Reading an antibody interface with a phosphoribosyl transferase

The starting design is an antibody Fv set against a phosphoribosyl transferase, possibly one domain of it.

Target: MLLVVTGGRDFKHVEYIYAQLDKLHMQRRITTLRHGDADGVDRICAHWAERNGIKTEAFPAPWDNLSLPNTKIRYNARGAYNAQAGAYRNQLMLDTDPKPDHAIVFPGGAGTMDMYRRIKASGIPYTLAE

Starting design: VH: EVQLLESGGGLVQPGGSLRLSCAASGFTVDDYIMGWVRQAPGKGLEWVSSIYDYGDSTYYADSVKGRFTISRDNSKNTLYLQMNSLRAEDTAVYYCAKEGSGGDSSPFAYWGQGTLVTVSS VL: DIQMTQSPSSLSASVGDRVTITCRASQYSIFGRNWYQQKPGKAPKLLIYSASNLQSGVPSRFSGSGSGTDFTLTISSLQPEDFATYYCQQMGPDSLTFGQGTKVEIK

The two are predicted to dock like this:
Amino acid sequence: MLLVVTGGRDFKHVEYIYAQLDKLHMQRRITTLRHGDADGVDRICAHWAERNGIKTEAFPAPWDNLSLPNTKIRYNARGAYNAQAGAYRNQLMLDTDPKPDHAIVFPGGAGTMDMYRRIKASGIPYTLAE
Amino acid sequence: EVQLLESGGGLVQPGGSLRLSCAASGFTVDDYIMGWVRQAPGKGLEWVSSIYDYGDSTYYADSVKGRFTISRDNSKNTLYLQMNSLRAEDTAVYYCAKEGSGGDSSPFAYWGQGTLVTVSS
Amino acid sequence: DIQMTQSPSSLSASVGDRVTITCRASQYSIFGRNWYQQKPGKAPKLLIYSASNLQSGVPSRFSGSGSGTDFTLTISSLQPEDFATYYCQQMGPDSLTFGQGTKVEIK
């Protein structure tokens, strides 16, 4: 199956994440792992996929792309960034063919809550993991 | 030091409009989840609306959907609640709230003192 | 729609008592499971977040526990300053819900 993963940058419970992915993989073989290419859950899940010989699809948010439609410019210590980039990437992860078969949601902040809402609205089956 | 100061409350007739303001200091309003929580006299807390730092995500309680609009202005470091088509059941103290610093499941850790909105003829 | 049922709605207790307040959500969520204290005429104060984490500056007599749809607040030895109303809170994907409150009164 094509699995989408999401979770917080600060959720770094590697053994727990691996156990959840192992469980899903045993129930239905994972052939592709799709992730947002952020720290924390995304990196840990990508590492799990690599160790298991599973294809990964990385969807980095285009934070520096200020020219996208509906860009909302914000500023931090490093300068201007596109505040819509993460939401854009989250929707793209669900809309890109081939469509996902399942999603797993680990704990996280505002970005994870946005992705969870989009996952629920898409109608794909999902697992909430704590 | 995080500080939140609500203003713009007052007496308004049913069907009227008010805009509440929450002046923030010690942080940038666009960088955090913020929201409005109200409390009718002698009643419990009721969530009204939240605005997330992620995307352009805004959320509303069913009781206010279509009538209230949350927004913020980074140049004034201020959160707003535009309240239209006001009803008697909207009478409450309105609190501005901010999530804690970063991390998972961002609870409202900082609160203003509230501003009273009274909807009465 | 997440509905919250908080128990009890009120209680009377003496200084030194152990107090337990429970909250039941109509839906499971991995977000929220927070507890707030409110005294008359004051804004709410965060006590516990994510079921069991103590907010900075909150006394250690406060603790939280729970999993799934049920979570609890415990005050191990009630102090005079703890007479207040307590609210639980849960988060859904696009909503936020408070319990109806528990008023803790002096016996």

Binder residues are marked HC (heavy chain) or LC (light chain) and numbered sequentially along each chain, not by an antibody scheme. Unmarked residues belong to the target. All structures and binding changes here are computed predictions, not observations.

HC Tyr54, in CDR-H2, lies against two helices, touching Gly86, Ala87, Ala110, Gly111 and Asp114 and hydrogen bonding to Asn90 and the Gly86 backbone. In CDR-L1, LC Ile30 covers Val105, Phe106, Pro107 and Leu128, while LC Phe31 rests on Thr112, Met113 and Tyr116. Salt bridges join HC Asp30 to Arg74 and LC Arg33 to Glu130. Each step is compared with the reference, the best design so far.

Step 1. What happens with leucine in place of both HC Tyr54 and HC Asp104, methionine in place of LC Ile30 and lysine in place of LC Pro93? Result: the variant scores far below the reference. No reliable pose emerges, so its contacts are unknown. Leucine cannot make the tyrosine's side-chain hydrogen bonds, but the edits also disturb residues touching Gly108, Val105 and Tyr116, and none can be singled out.

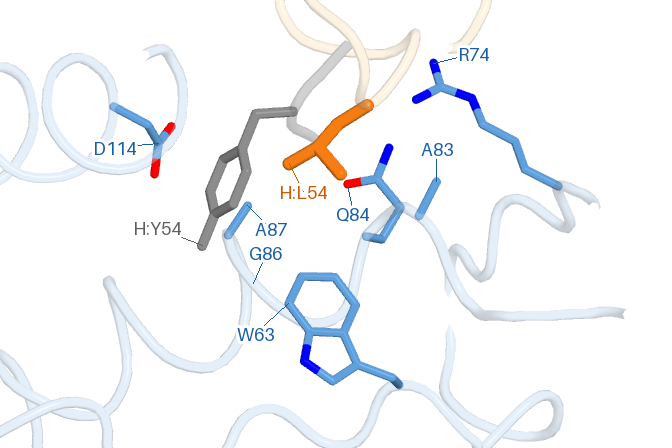
Leucine in place of HC Tyr54 near Gly86, Ala87 and Asp114, with the variant laid onto the earlier pose (old side chain gray, new orange, target blue). Only one of the repeated predictions is pictured each time, with dashes for its possible hydrogen bonds; the discussion ignores those that don't recur across predictions.

Step 2. How does the design fare with threonine in place of HC Tyr54 and tryptophan in place of LC Tyr28? Result: the pair is predicted to diminish binding. The pose is uncertain. Threonine is probably too short to span both helices, and tryptophan lacks the hydroxyl that LC Tyr28 offers Glu130.

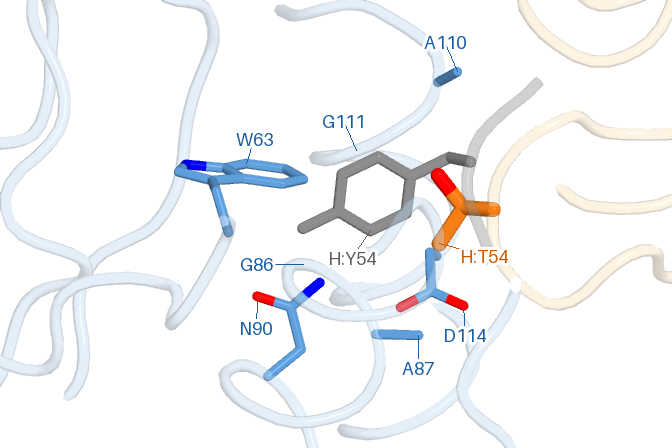
Threonine in place of HC Tyr54, with Gly86, Ala87, Asn90 and Asp114.

Step 3. What about phenylalanine in place of HC Tyr54, tyrosine in place of HC Asp104, methionine in place of LC Phe31 and glutamine in place of LC Arg33? Result: this design is far inferior by the score. It has no dependable pose. Position 54 stays aromatic, but the ring against Met113 and the charge paired with Glu130 both go, so the missing tyrosine hydroxyl need not be the cause.

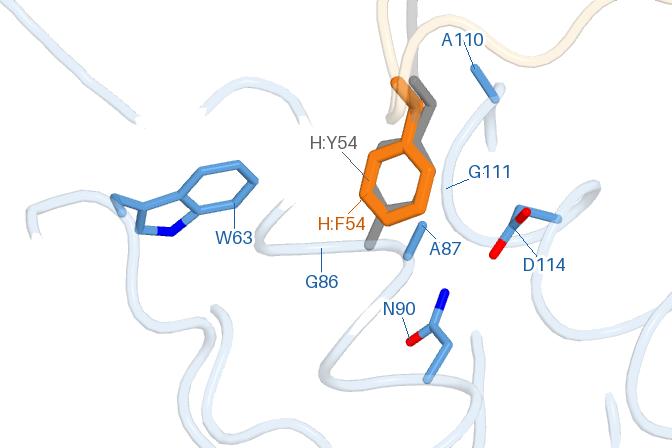
Phenylalanine in place of HC Tyr54, with Gly86, Asn90 and Gly111.

Step 4. What follows from glutamate in place of HC Asp30, arginine in place of HC Ser57, alanine in place of HC Ser105 and valine in place of LC Phe31? Result: the variant is predicted to bind much worse. Its placement is unresolved. The serines had little or no target contact, so the likelier suspects are the lengthened partner of Arg74 and a valine too small to cover Thr112, Met113 and Tyr116.

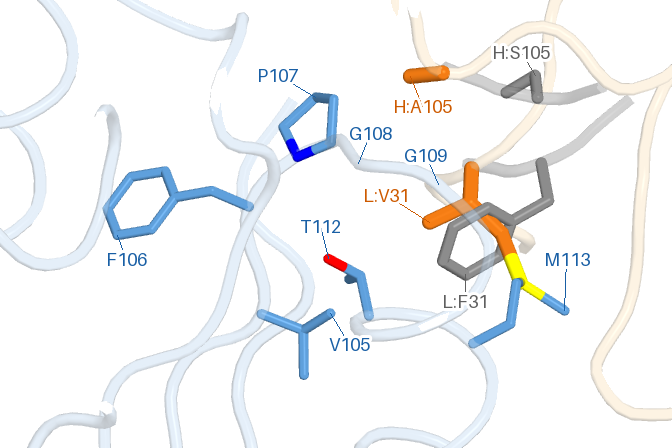
Valine in place of LC Phe31 and alanine in place of HC Ser105, with Gly108, Thr112 and Met113.

Step 5. What do leucine in place of HC Ser106 and threonine in place of LC Ser29 do? Result: together they are predicted to boost binding, and both are carried into a new reference. Neither serine had a lasting contact. The leucine, in CDR-H3, now rests on Gly109 and Met113, plausibly burying nonpolar surface, while the threonine grazes Tyr116 and Leu128. HC Tyr52 leaves Ala110 and hydrogen bonds to Arg117, as does the LC Pro93 backbone.

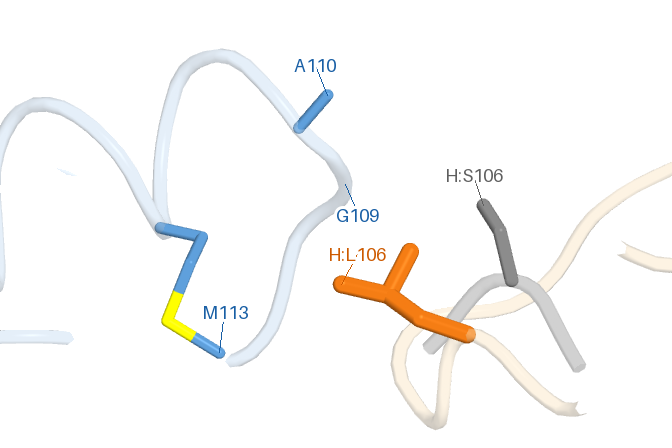
Leucine in place of HC Ser106, with Gly109, Ala110 and Met113.

Step 6. How does CDR-L1 respond to tyrosine in place of LC Ile30 and methionine in place of LC Phe31? Result: the design scores far below the reference. No trustworthy pose is found. The original pair covers a largely nonpolar patch from Val105 to Tyr116, and the replacements are hydrophobic too, which suggests that shape matters here.

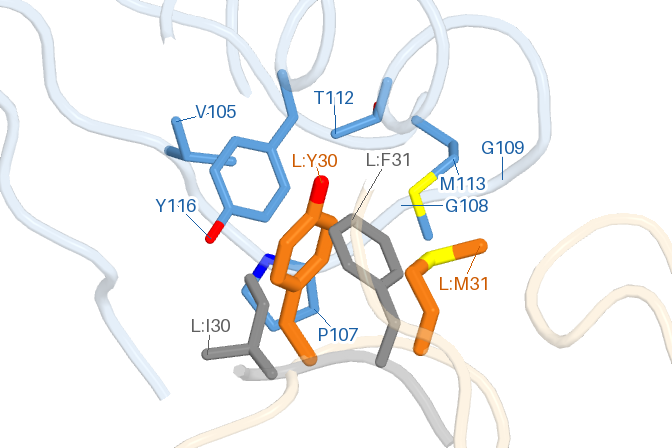
Tyrosine in place of LC Ile30 and methionine in place of LC Phe31, with Val105, Pro107, Met113 and Tyr116.

Step 7. What comes of glycine in place of HC Asp56 and aspartate in place of LC Gly92? Result: predicted binding is worse. Glycine gives up the salt bridge HC Asp56 makes with Lys72 in the reference, while the new aspartate, like the glycine before it, only brushes Met113. HC Tyr52 and LC Pro93 also lose their hydrogen bonds to Arg117. These lost polar links may outweigh the added packing on Ala110 and Met113.

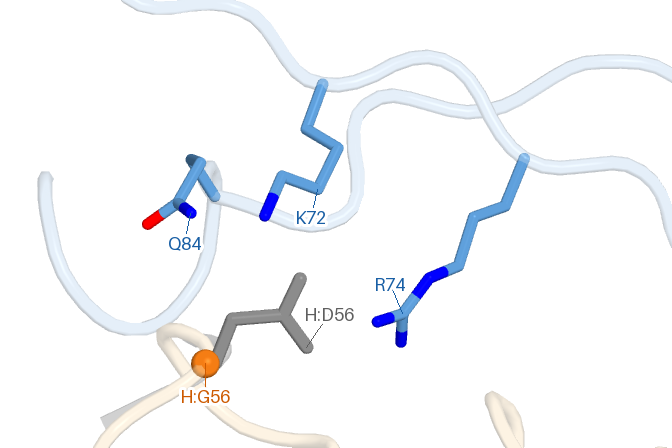
Glycine in place of HC Asp56, with Lys72, Arg74 and Gln84.

Step 8. What if the design has glycine in place of HC Tyr54, methionine in place of HC Tyr59, valine in place of LC Ile30 and tyrosine in place of LC Phe31? Result: the set is predicted to diminish binding sharply. The pose is again uncertain. Glycine removes the ring between the helices, methionine lacks the hydroxyl that bonded to Arg117, and both CDR-L1 side chains change size. Any of these could contribute.

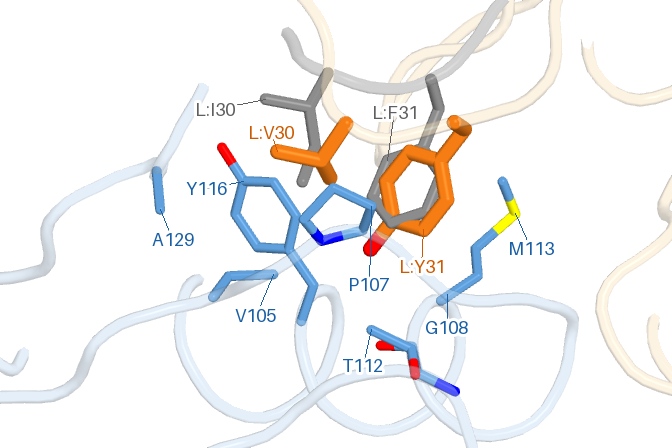
Tyrosine in place of LC Phe31 and valine in place of LC Ile30, with Val105, Thr112, Met113 and Tyr116.

Step 9. Where do isoleucine in place of HC Thr58, serine in place of HC Gly103, glutamate in place of LC Gln55 and alanine in place of LC Pro93 lead? Result: the variant is superior by the score and becomes the reference, with all four edits. The serine hydrogen bonds to Asp10, where glycine merely skimmed Gly109, and HC Asp56 gains a hydrogen bond to Gln84. Alanine gives up proline's packing on Arg117 and Lys120 but keeps the Tyr116 contact and the backbone bond to Arg117. The other two positions stay clear of the target, so the new hydrogen bonds are a plausible, unproven explanation.

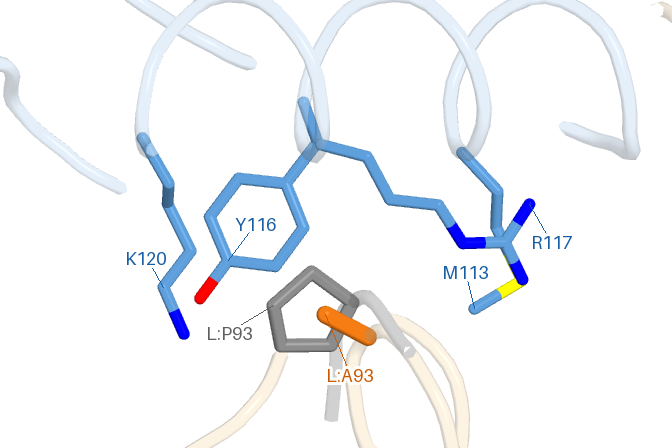
Alanine in place of LC Pro93, with Tyr116, Arg117 and Lys120.

Step 10. What is the effect of arginine in place of HC Tyr54 and threonine in place of HC Gly55? Result: the design is predicted to bind far worse. Neither new residue holds a contact, so the tyrosine's packing across the helices disappears, and HC Asp56 loses its bond to Gln84. A flexible, charged side chain seems a poor match for this glycine- and alanine-rich surface, though threonine may also strain the loop.

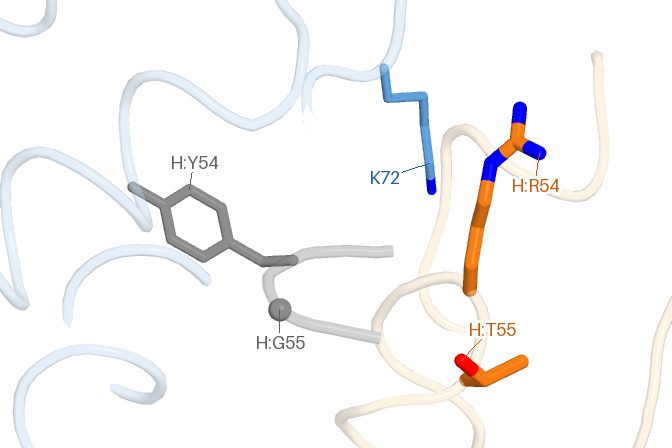
Arginine in place of HC Tyr54 and threonine in place of HC Gly55, with Lys72, the old binder laid onto the new pose.

Step 11. And with tryptophan in place of both HC Tyr54 and HC Asp56, glutamate in place of HC Gly55 and histidine in place of LC Asp94? Result: it scores far below the reference. HC Trp54 covers the same residues as tyrosine but drops the bond to the Gly86 backbone. HC Trp56 leans on Lys72, without the former salt bridge or the bond to Gln84. The glutamate pairs with Arg118 but sits near the like-charged Asp114, and the histidine packs against Arg117. Added bulk apparently does not make up for the polar losses.

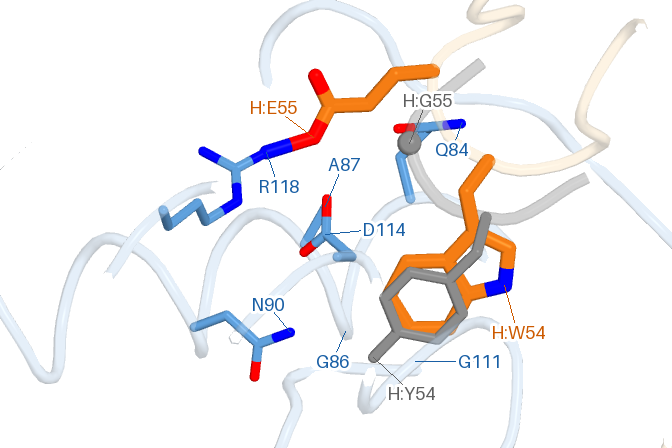
Tryptophan in place of HC Tyr54 and glutamate in place of HC Gly55, with Gly86, Ala87, Asp114 and Arg118.

Step 12. How do glutamine in place of HC Asp56 and asparagine in place of HC Leu106 compare? Result: the pair is inferior by the score. Glutamine touches Gln84 but loses the hydrogen bond to it and the Lys72 salt bridge. Asparagine still meets Gly109 and Met113, though a polar amide probably suits them less than leucine does. Salt bridges gained from HC Asp30 and HC Asp53 to Arg74 do not compensate.

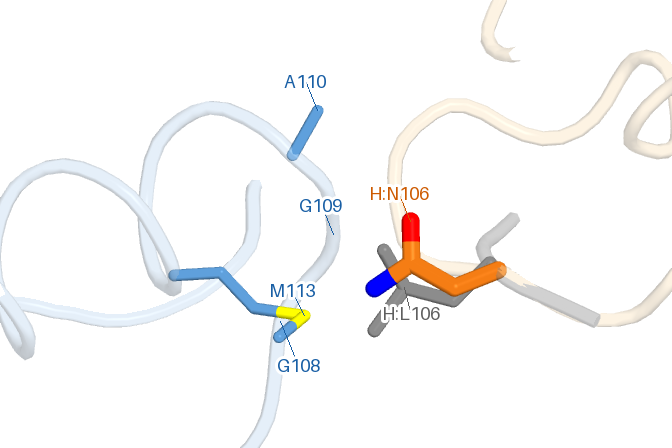
Asparagine in place of HC Leu106, with Gly109 and Met113.

Step 13. What happens with proline in place of HC Ile33, lysine in place of HC Tyr52, threonine in place of HC Ser103 and glutamate in place of HC Asp104? Result: these edits are predicted to diminish binding. Proline loses Ala110, lysine loses Arg117, and threonine loses the bond to Asp10. In the reference, HC Asp104 hydrogen bonds to the backbone of Arg9 and Asp10 despite the nearby like charge, whereas the longer glutamate only lies against Pro107 and Gly108. This loop may call for short polar partners.

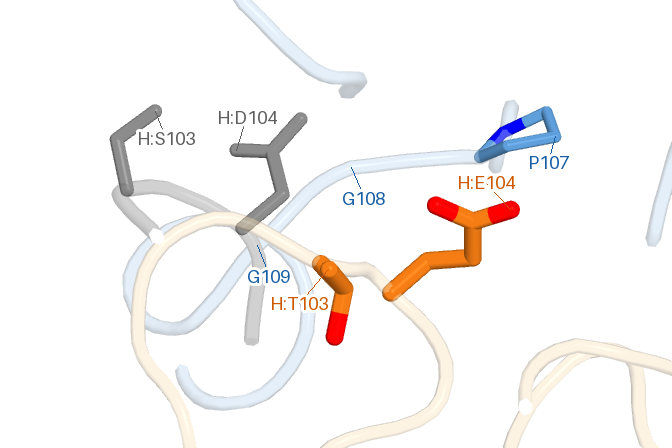
Glutamate in place of HC Asp104 and threonine in place of HC Ser103, with Pro107, Gly108 and Gly109, the old binder laid onto the new pose.

Step 14. What about asparagine in place of HC Tyr59 and tryptophan in place of HC Asp104? Result: the variant is predicted to bind much worse. Asparagine hardly reaches Arg117, which tyrosine both packed against and bonded to. Tryptophan finds Phe11, Pro107 and Gly108, but the aspartate's backbone bonds vanish, along with the link from HC Ser103 to Asp10. Removing the like-charge pairing is evidently not enough.

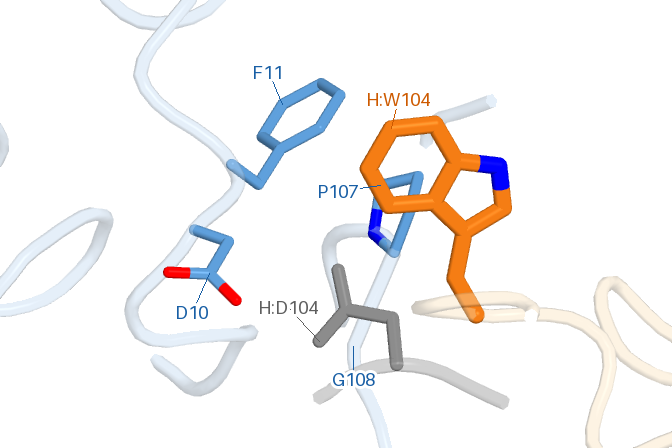
Tryptophan in place of HC Asp104, with Asp10, Phe11, Pro107 and Gly108, the old binder laid onto the new pose.

Step 15. What follows from threonine in place of HC Ile33, glutamate in place of HC Ser105, alanine in place of HC Pro107 and aspartate in place of LC Gly92? Result: the design scores above the reference and replaces it. The aspartate, in CDR-L3, now hydrogen bonds to Tyr116 and forms a salt bridge with Lys120. It made neither contact in step 7, so its value appears to depend on its surroundings. The three new HC residues make no lasting contact, but HC Asp31 and HC Asp53 engage Arg74. HC Tyr54 and HC Tyr59 each lose a hydrogen bond yet remain packed.

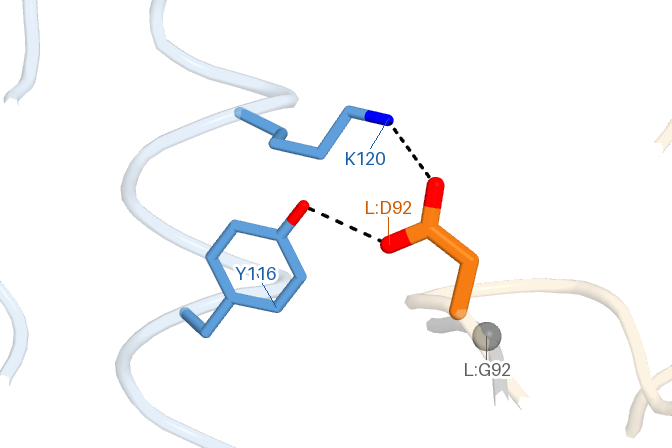
Aspartate in place of LC Gly92, with Tyr116 and Lys120.

The best design overall combines the edits of steps 5, 9 and 15. It scores far above the start, and its interface is modelled with confidence.

Final design: VH: EVQLLESGGGLVQPGGSLRLSCAASGFTVDDYTMGWVRQAPGKGLEWVSSIYDYGDSIYYADSVKGRFTISRDNSKNTLYLQMNSLRAEDTAVYYCAKEGSGSDELAFAYWGQGTLVTVSS VL: DIQMTQSPSSLSASVGDRVTITCRASQYTIFGRNWYQQKPGKAPKLLIYSASNLESGVPSRFSGSGSGTDFTLTISSLQPEDFATYYCQQMDADSLTFGQGTKVEIK

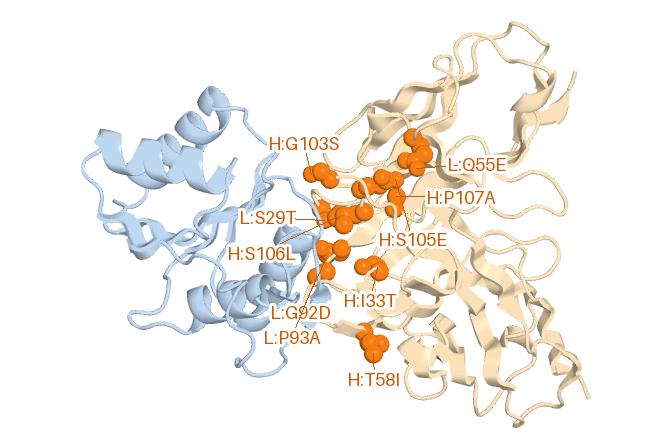
The final complex, with the target pale blue, the binder pale orange and the side chains that differ from the start as orange spheres.

What does this target want from a binder? Since edits always came in groups, the preferences at single positions are inferences. The predictions favor a hydrophobic center: tyrosine at HC 54 across Gly86, Ala87 and Gly111, leucine at HC 106 on Gly109 and Met113, and isoleucine and phenylalanine at LC 30 and 31 over the Val105 to Tyr116 patch. Every variant replacing HC Tyr54, LC Ile30 or LC Phe31 scores lower.

Around that center, they favor complementary polar partners: aspartates at HC 30, 31, 53 and 56 for Lys72 and Arg74, aspartate at LC 92 where it can reach Lys120, and LC Tyr28 and LC Arg33 for Glu130. Tyrosines at HC 52 and 59 suit Arg117, and the short HC Ser103 and HC Asp104 suit the loops carrying Asp10 and Gly109. The changes to avoid, by these predictions, are reshaping the central side chains, removing the charge at HC 56, and trading short hydrogen-bonding residues for bulk.